The target was cysteine dioxygenase from Dermacoccaceae.

Target sequence: MSLAPALRSSTALTPRQLLSITHLFADEPRLKSFTDADGDDSGRRWYQLARTSRVQVWGIYWPAGSATGWHDHGDASGAFLTVSGTLTEHWWRSGEQVRQQRPGVGRPFTAAHIHDVRNTSSEPAISVHAYSPVLDVMTRYALRDGELWVTGTDRDGDDW

Starting minibinder: MSEELRKELEKLSKKLNEEEKKIYFKRLKKAEEYAKEFIGSGEPYEAPILFLLQVEVILDDFFVFKGLLTKEEVEKIESKV

Backbone model:
């Protein structure tokens, strides 16, 4: 029996499956240098490590002091794995939650997840991220007076 | 992993240099190991699907991004299992 039809289903991968995929890339050689990678004004840089019809995988470099800002992933579930350095995840569940993500620690999440990933340390960090379905839209938020307010929406093709 | 898929994956490795081959086979081994963890977790029906999803990710990374295979060719290889 072929598994190919199930593989091409529109059914999203689970956060646990996505976490397993991030571990495939823990030793990825491209993570050793981001000189040629895409980047933004914060100095964060990234490679798209893989893309299929159902999943995207990214490697991300985080200079000291950099952050994503508060965002979601639209209909996508995700996971990220810290490969080197330390990241701090701020996430929303009836208020702000905070956890450190040290090397080897992964963080799976569902589509409802709103978070801000930050490198608050003095050293750079590197992480691998996987999403399913492939990212289409992200909503951005600002935290004001203890509440999240929508500030914008980014779509696939807008430098992400 | 089926013998048919194993033969195809070994055939594809001939397109890679020696350093690339080492990483390629290491990732294939990790994909099998992670699929076995699903069997141990009491979710054995997901293990073959997880393995093929990880193989697709590996083939995309090593071949499709480099223009050595098309996505259609990857699908054809996967359909042999």
């Amino acid at each position: 029996m072929s598994l190919a039809p199930a593989l091409r289903s529109s059914t999203a991968l689970t956060p646990r499956q996505l976490l397993s995929i991030t571990h495939l890339f823990a030793d990825e050689p491209r993570l050793k240098s981001f000189t040629d990678a895409d980047g933004d004004d914060s100095g964060r840089r990234w490679y798209q490590l893989a893309r299929t019809s159902r999943v995207q995988v990214w490697g991300i470099y985080w200079p000291a002091g950099s952050a994503t800002g508060w965002h979601d992933h639209g209909d996508a579930s995700g996971a990220f794995l810290t490969v080197s350095g330390t990241l701090t995840e701020h996430w929303w569940r009836s208020g702000e939650q905070v956890r450190q993500q040290r090397p080897g620690v992964g963080r799976p999440f569902t589509a409802a997840h709103i978070h801000d990933v930050r490198n608050t340390s003095s050293e750079p960090a590197i992480s691998v991220h996987a999403y399913s379905p492939v990212l289409d839209v992200m909503t951005r938020y600002a935290l004001r007076d203890g509440e999240l307010w929508v500030t914008g929406t980014d779509r696939d093709g807008d430098d992400w | 992993m089926s013998e048919e898929l194993r033969k195809e994956l070994e055939k594809l490795s001939k397109k890679l240099n020696e350093e690339e081959k080492k990483i390629y086979f290491k990732r294939l081994k990790k994909a099998e190991e992670y699929a076995k963890e699903f069997i141990g977790s009491g979710e054995p029906y997901e293990a073959p699907i997880l393995f093929l999803l990880q193989v697709e990710v590996i083939l995309d990374d090593f071949f499709v991004f480099k223009g050595l295979l098309t996505k259609e060719e990857v699908e054809k290889i996967e359909s042999k299992v």

All structures and changes in binding described here were computed, and none was measured.

## Variant 1: E75V

E75V replaced a glutamate in the binder's fourth helix that rested against target R8. With this swap included, the binder was predicted to track the baseline, here the starting design, closely. V75 found no lasting partner, and binder L53 lost its contact with target L7. The R8 contact probably contributed little, and the swap was not kept.

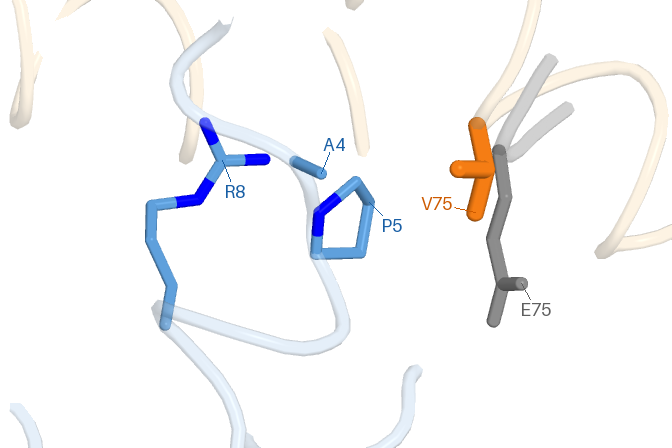
E75V near target A4, P5 and R8, with the old side chain gray, the new one orange and target residues blue. Dashes in these pictures mark polar contacts in a single prediction; a bond that most other predictions lack is treated as absent in the text.

## Variant 2: K30R and L50P

Binder K30, in the second helix, formed a salt bridge with target D27, while L50, in the third, lay against target Q17. Under these two swaps, predicted affinity fell sharply, and no reliable bound structure emerged. Arginine preserves the charge, whereas proline breaks a helix's backbone hydrogen bonding, so L50P was the likelier cause, though it was not tested alone.

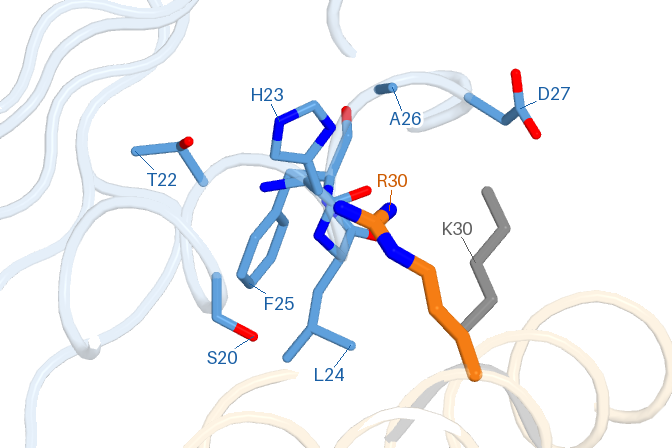
K30R laid onto the baseline pose, near target H23, L24 and D27.

## Variant 3: V57M and K71D

Binder V57, in the third helix, touched target F25, and K71, in the fourth, hydrogen-bonded to the backbone of target R51. Modeling suggested that V57M with K71D greatly loosened binding relative to the baseline. The binder's placement was uncertain. Aspartate cannot donate lysine's hydrogen bond, and methionine may have crowded the valine site; either could have been responsible.

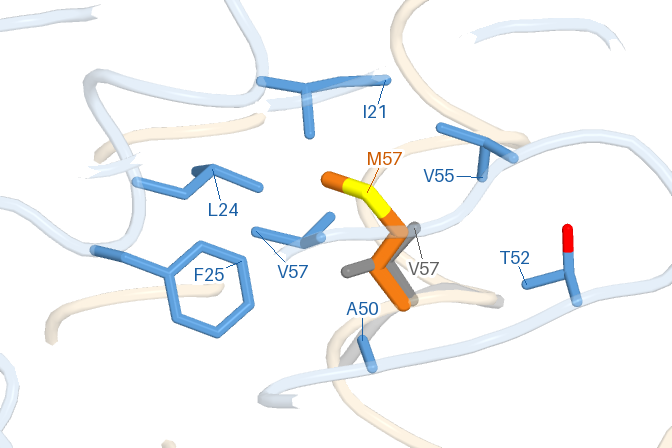
V57M laid onto the baseline pose, among target I21, F25 and V55.

## Variant 4: K30H and E43D

These swaps altered two salt bridges, from binder K30 to target D27 and from binder loop residue E43 to target R16. With both included, the binder was expected to underperform the baseline. Its new contacts could not be assigned. Histidine is mostly uncharged at neutral pH and aspartate has less reach than glutamate, so either bridge may have weakened.

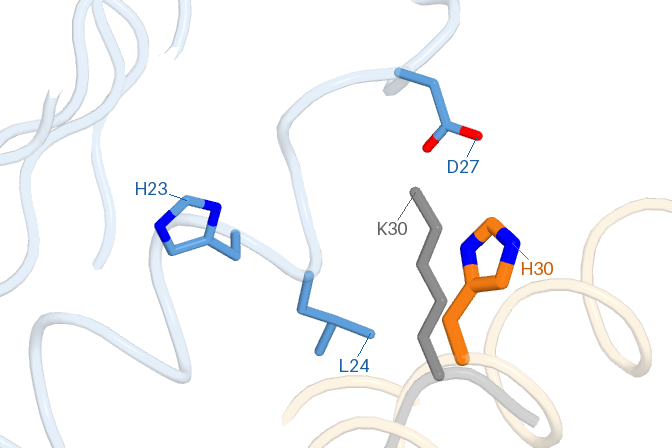
K30H beside target H23, L24 and D27.

## Variant 5: R27N

Binder R27, in the second helix, leaned on target F25 and formed a salt bridge with target E28. Under R27N, computed affinity dropped steeply. No dependable pose was obtained, but the swap stood alone, which pointed to the arginine itself. Short, neutral asparagine could probably supply neither the packing nor the charge pairing.

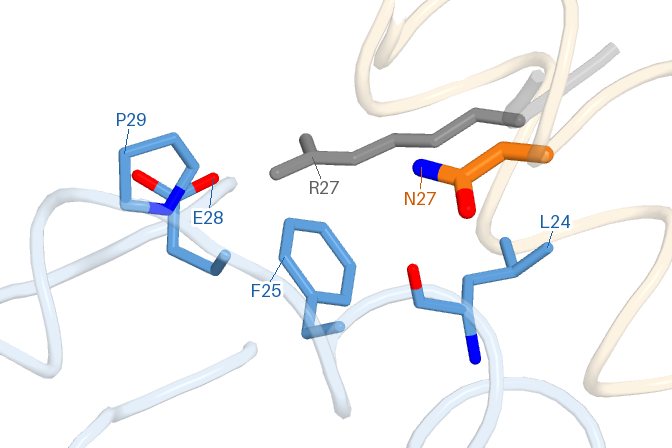
R27N laid onto the baseline pose, near target F25 and E28.

## Variant 6: R27M and S41W

R27M replaced the same partner of target F25 and E28, while S41W replaced a binder loop serine that hydrogen-bonded to target R16. The prediction was for much looser binding than the baseline's, with no clear bound arrangement. Methionine keeps a long, flexible chain but no charge, so a lost salt bridge was plausible, as was trouble from the bulky tryptophan.

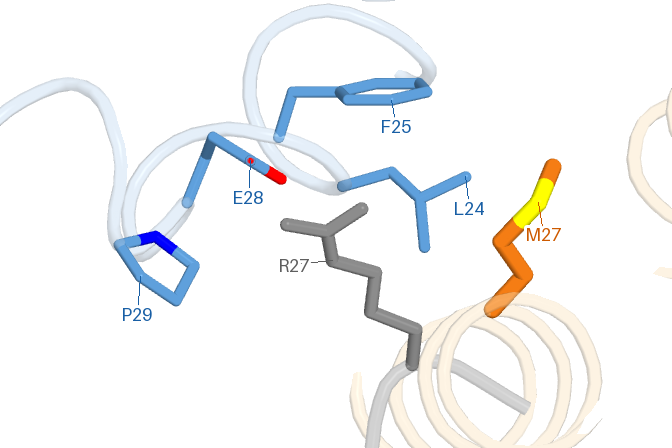
R27M beside target L24, F25, E28 and P29.

## Variant 7: E46L

Binder E46, early in the third helix, made a hydrogen bond to target Q17. Carrying E46L, the binder was predicted to fall short of the baseline. The modeled complex was too uncertain to read, but a leucine side chain cannot hydrogen-bond, and losing that polar link may have been the cost.

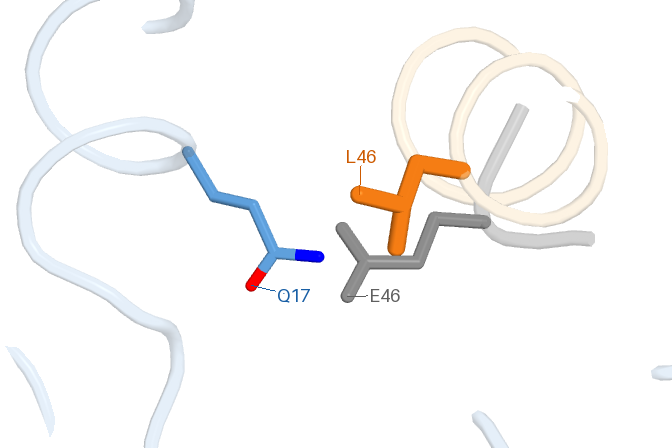
E46L laid onto the baseline pose, next to target Q17.

## Variant 8: R27W

R27W put a large aromatic ring where the binder's arginine had met target F25 and E28. Predicted affinity moved far downward, and the binder could not be placed with confidence. Asparagine, methionine and tryptophan had all appeared in much poorer variants, suggesting that this site needed positive charge along with reach.

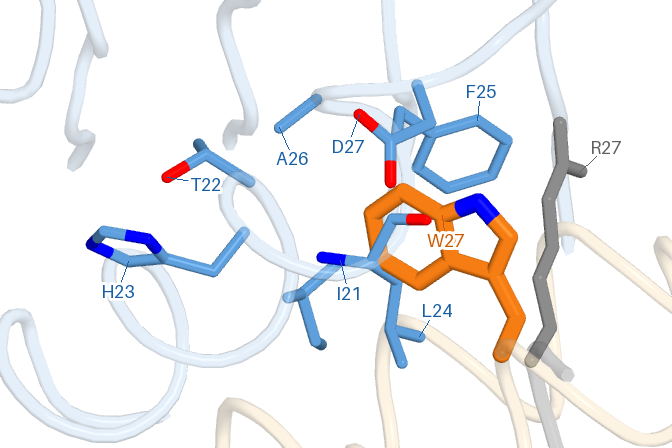
R27W laid onto the baseline pose, near target L24, F25 and D27.

## Variant 9: E43D and E56H

Binder E43 paired with target R16, and E56, in the third helix, sat against target T52. The calculations suggested that E43D with E56H loosened binding severely, and they gave no trustworthy pose. The loss exceeded that of the earlier E43D pair, hinting that the glutamate at 56 mattered, although neither swap was isolated.

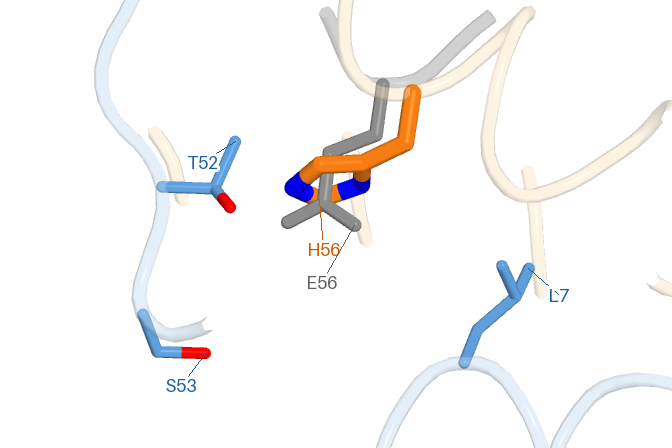
E56H near target L7, T52 and S53.

## Variant 10: L50P and V57W

Both swaps fell in the binder's third helix, where L50 met target Q17 and V57 met target F25. With the pair included, the binder was expected to trail the baseline by a wide margin. Its contacts remained unresolved. Proline may again have distorted the helix, and tryptophan may have been too large for the space valine filled.

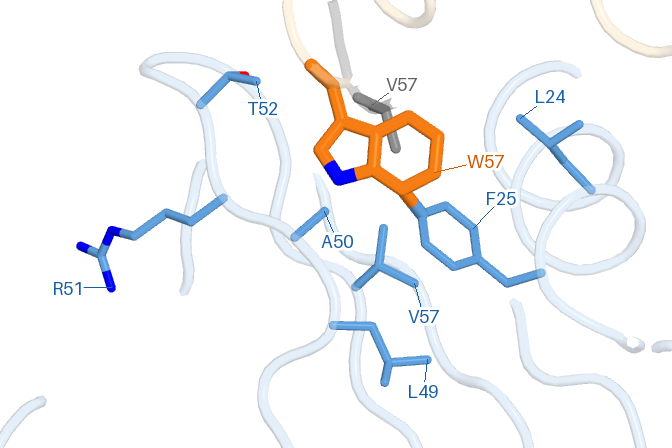
V57W among target L24, F25, A50 and T52.

## Variant 11: R27M and D61A

R27M, at the binder's contact with target F25 and E28, was combined with D61A. Binder D61, in the third helix, touched target F25 and formed a salt bridge with target R30, but lay near the like charge of target E28. Under these swaps, computed affinity declined, and the starting design remained the baseline. No pose was reliable. The loss was milder than in the other R27 variants, so removing the aspartate may have offset some of the damage.

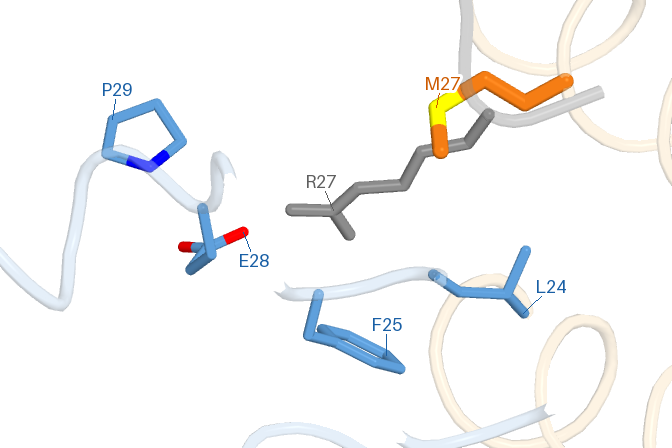
R27M laid onto the baseline pose, near target F25, E28 and P29.

## Variant 12: F65M

Binder F65, late in the third helix, had no consistent contact with the target. The modeled complex suggested that F65M tightened binding greatly, and this variant became the baseline.

M65 settled against target A50. Elsewhere, binder Y45 gained packing with target M1, binder D60 with target T52, and binder V81 formed a backbone-to-backbone hydrogen bond with target L3. Flexible methionine probably fitted against the target strand where a rigid ring could not, letting the whole binder seat better.

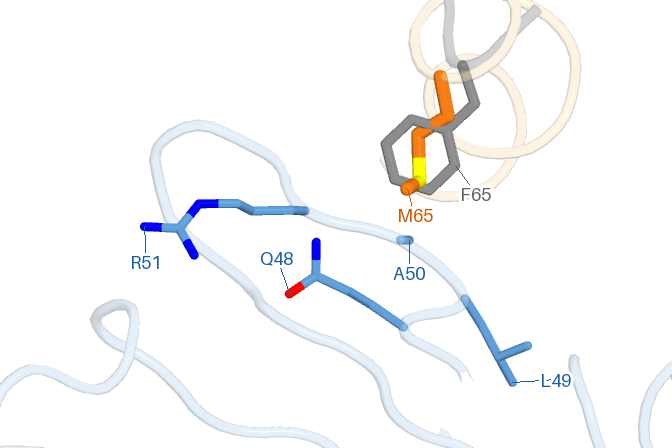
F65M beside target Q48, L49, A50 and R51.

## Variant 13: V81I

V81I enlarged the binder's C-terminal residue, whose backbone hydrogen-bonded to that of target L3. With this swap, the binder was predicted to underperform the F65M baseline, so valine stayed. I81 only grazed target S2, and binder E78 lost its contact with target L7. A backbone bond depends on where the chain lies, and the extra bulk may have nudged the tail out of position.

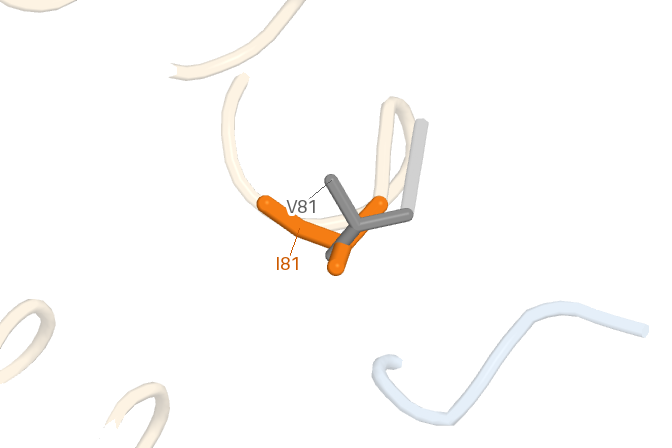
V81I, with no target residue close enough to be drawn.

## Variant 14: D61I

D61I placed a branched hydrophobic side chain at the binder site that touched target F25, paired with target R30 and lay near target E28. Under this swap, predicted affinity fell far below the baseline's.

The pose shifted, leaving I61 in only glancing contact with target E28 and R30. Binder R27, Y34 and Y45 lost their packing with target F25, H23 and M1, respectively. Salt bridges from binder R27 and E43 to target D27 and R16 appeared, as did a contact from binder A31 to target L24, but they did not compensate. Isoleucine was probably too bulky and nonpolar for this charged corner.

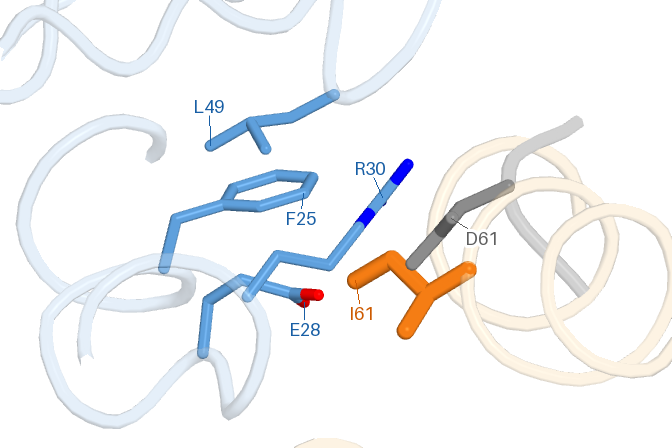
D61I among target F25, E28, R30 and L49.

## Variant 15: Y34I and D61S

Y34I replaced a tyrosine in the binder's second helix that lay against target H23 and L24, and D61S replaced the aspartate beside target F25, E28 and R30. The modeled complex indicated much tighter binding, and both swaps joined F65M in the baseline.

S61 kept the packing with target F25 and hydrogen-bonded to the backbone of target L49, while I34 only brushed target S20, H23 and L24. Binder R27 gained a salt bridge with target D27, and binder K30 came to rest on target L24. Serine plausibly relieved the repulsion from target E28 while staying small and polar, unlike isoleucine. Because the swaps came together, neither could be given sole credit.

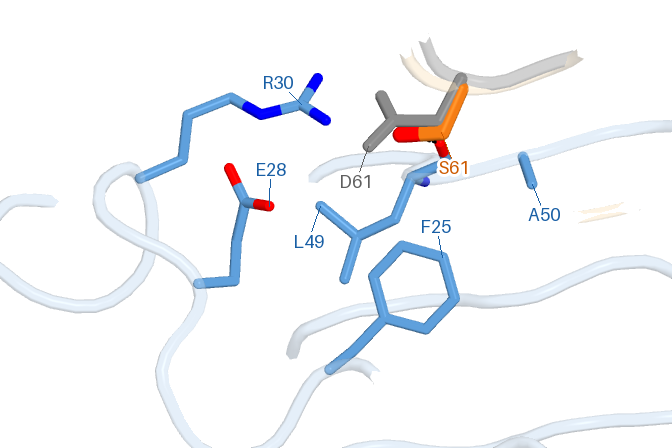
D61S among target F25, E28, R30, L49 and A50.

## Variant 16: Y45L

Binder loop residue Y45 rested on target M1 and L3. With Y45L included, the binder was expected to stay about level with the baseline, and the swap was not adopted. L45 made only faint contact with target Q17, while binder I34 gained packing with target L24 and binder F38 with target Q17. Those gains may have balanced the loss, or the tyrosine's contacts may have been worth little.

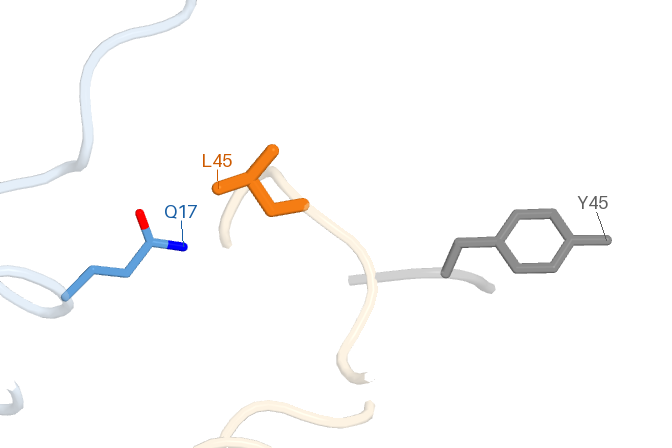
Y45L near target Q17, with the previous binder laid onto the new pose.

## The resulting design and what the target favored

The best design carried Y34I, D61S and F65M. It had a confidently modeled interface and was predicted to bind far better than the start.

Final sequence: MSEELRKELEKLSKKLNEEEKKIYFKRLKKAEEIAKEFIGSGEPYEAPILFLLQVEVILDSFFVMKGLLTKEEVEKIESKV

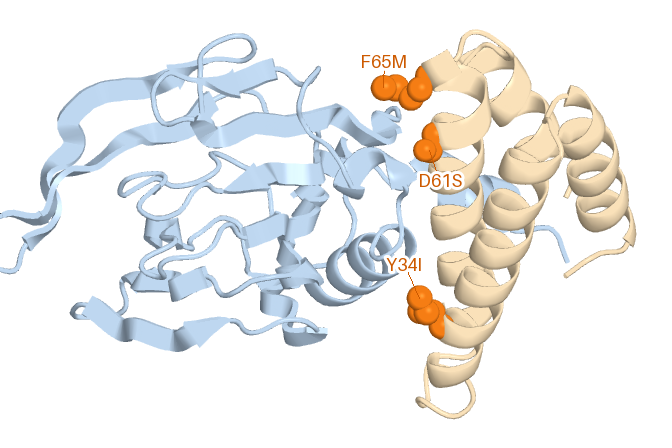
The whole final complex, with the target pale blue, the binder pale orange and side chains that differ from the start as orange spheres.

The predictions favored an intact third helix with a hydrophobic face. Binder P48, I49, L52 and L53 covered the patch formed by target L3, L7 and L13, and binder L50 met target Q17 and S20. Binder V57 fitted among target I21, F25 and V55, with binder I58 against target L24. Farther along, the preferred design had a small hydrogen-bonding residue at 61, facing the backbone of target L49, and a flexible hydrophobic one at 65, against target Q48 and A50.

Around that core, the clearest preference was for a long, positive side chain at binder 27, where arginine paired with target D27 and E28 and lay against target L24 and F25. Binder K26 also paired with target D27, binder E56 paired with target R54, and binder D60 and K71 hydrogen-bonded to the backbone of target R51. Binder positions 45 and 75 each tolerated the one swap tried.

The predictions argued against replacing binder R27, placing a bulky hydrophobe at 61, or making the E46L or V81I swaps. Proline at 50, larger residues at 57, and the swaps tried at 30, 41, 43, 56 and 71 also looked unfavorable, although that evidence came only from pairs.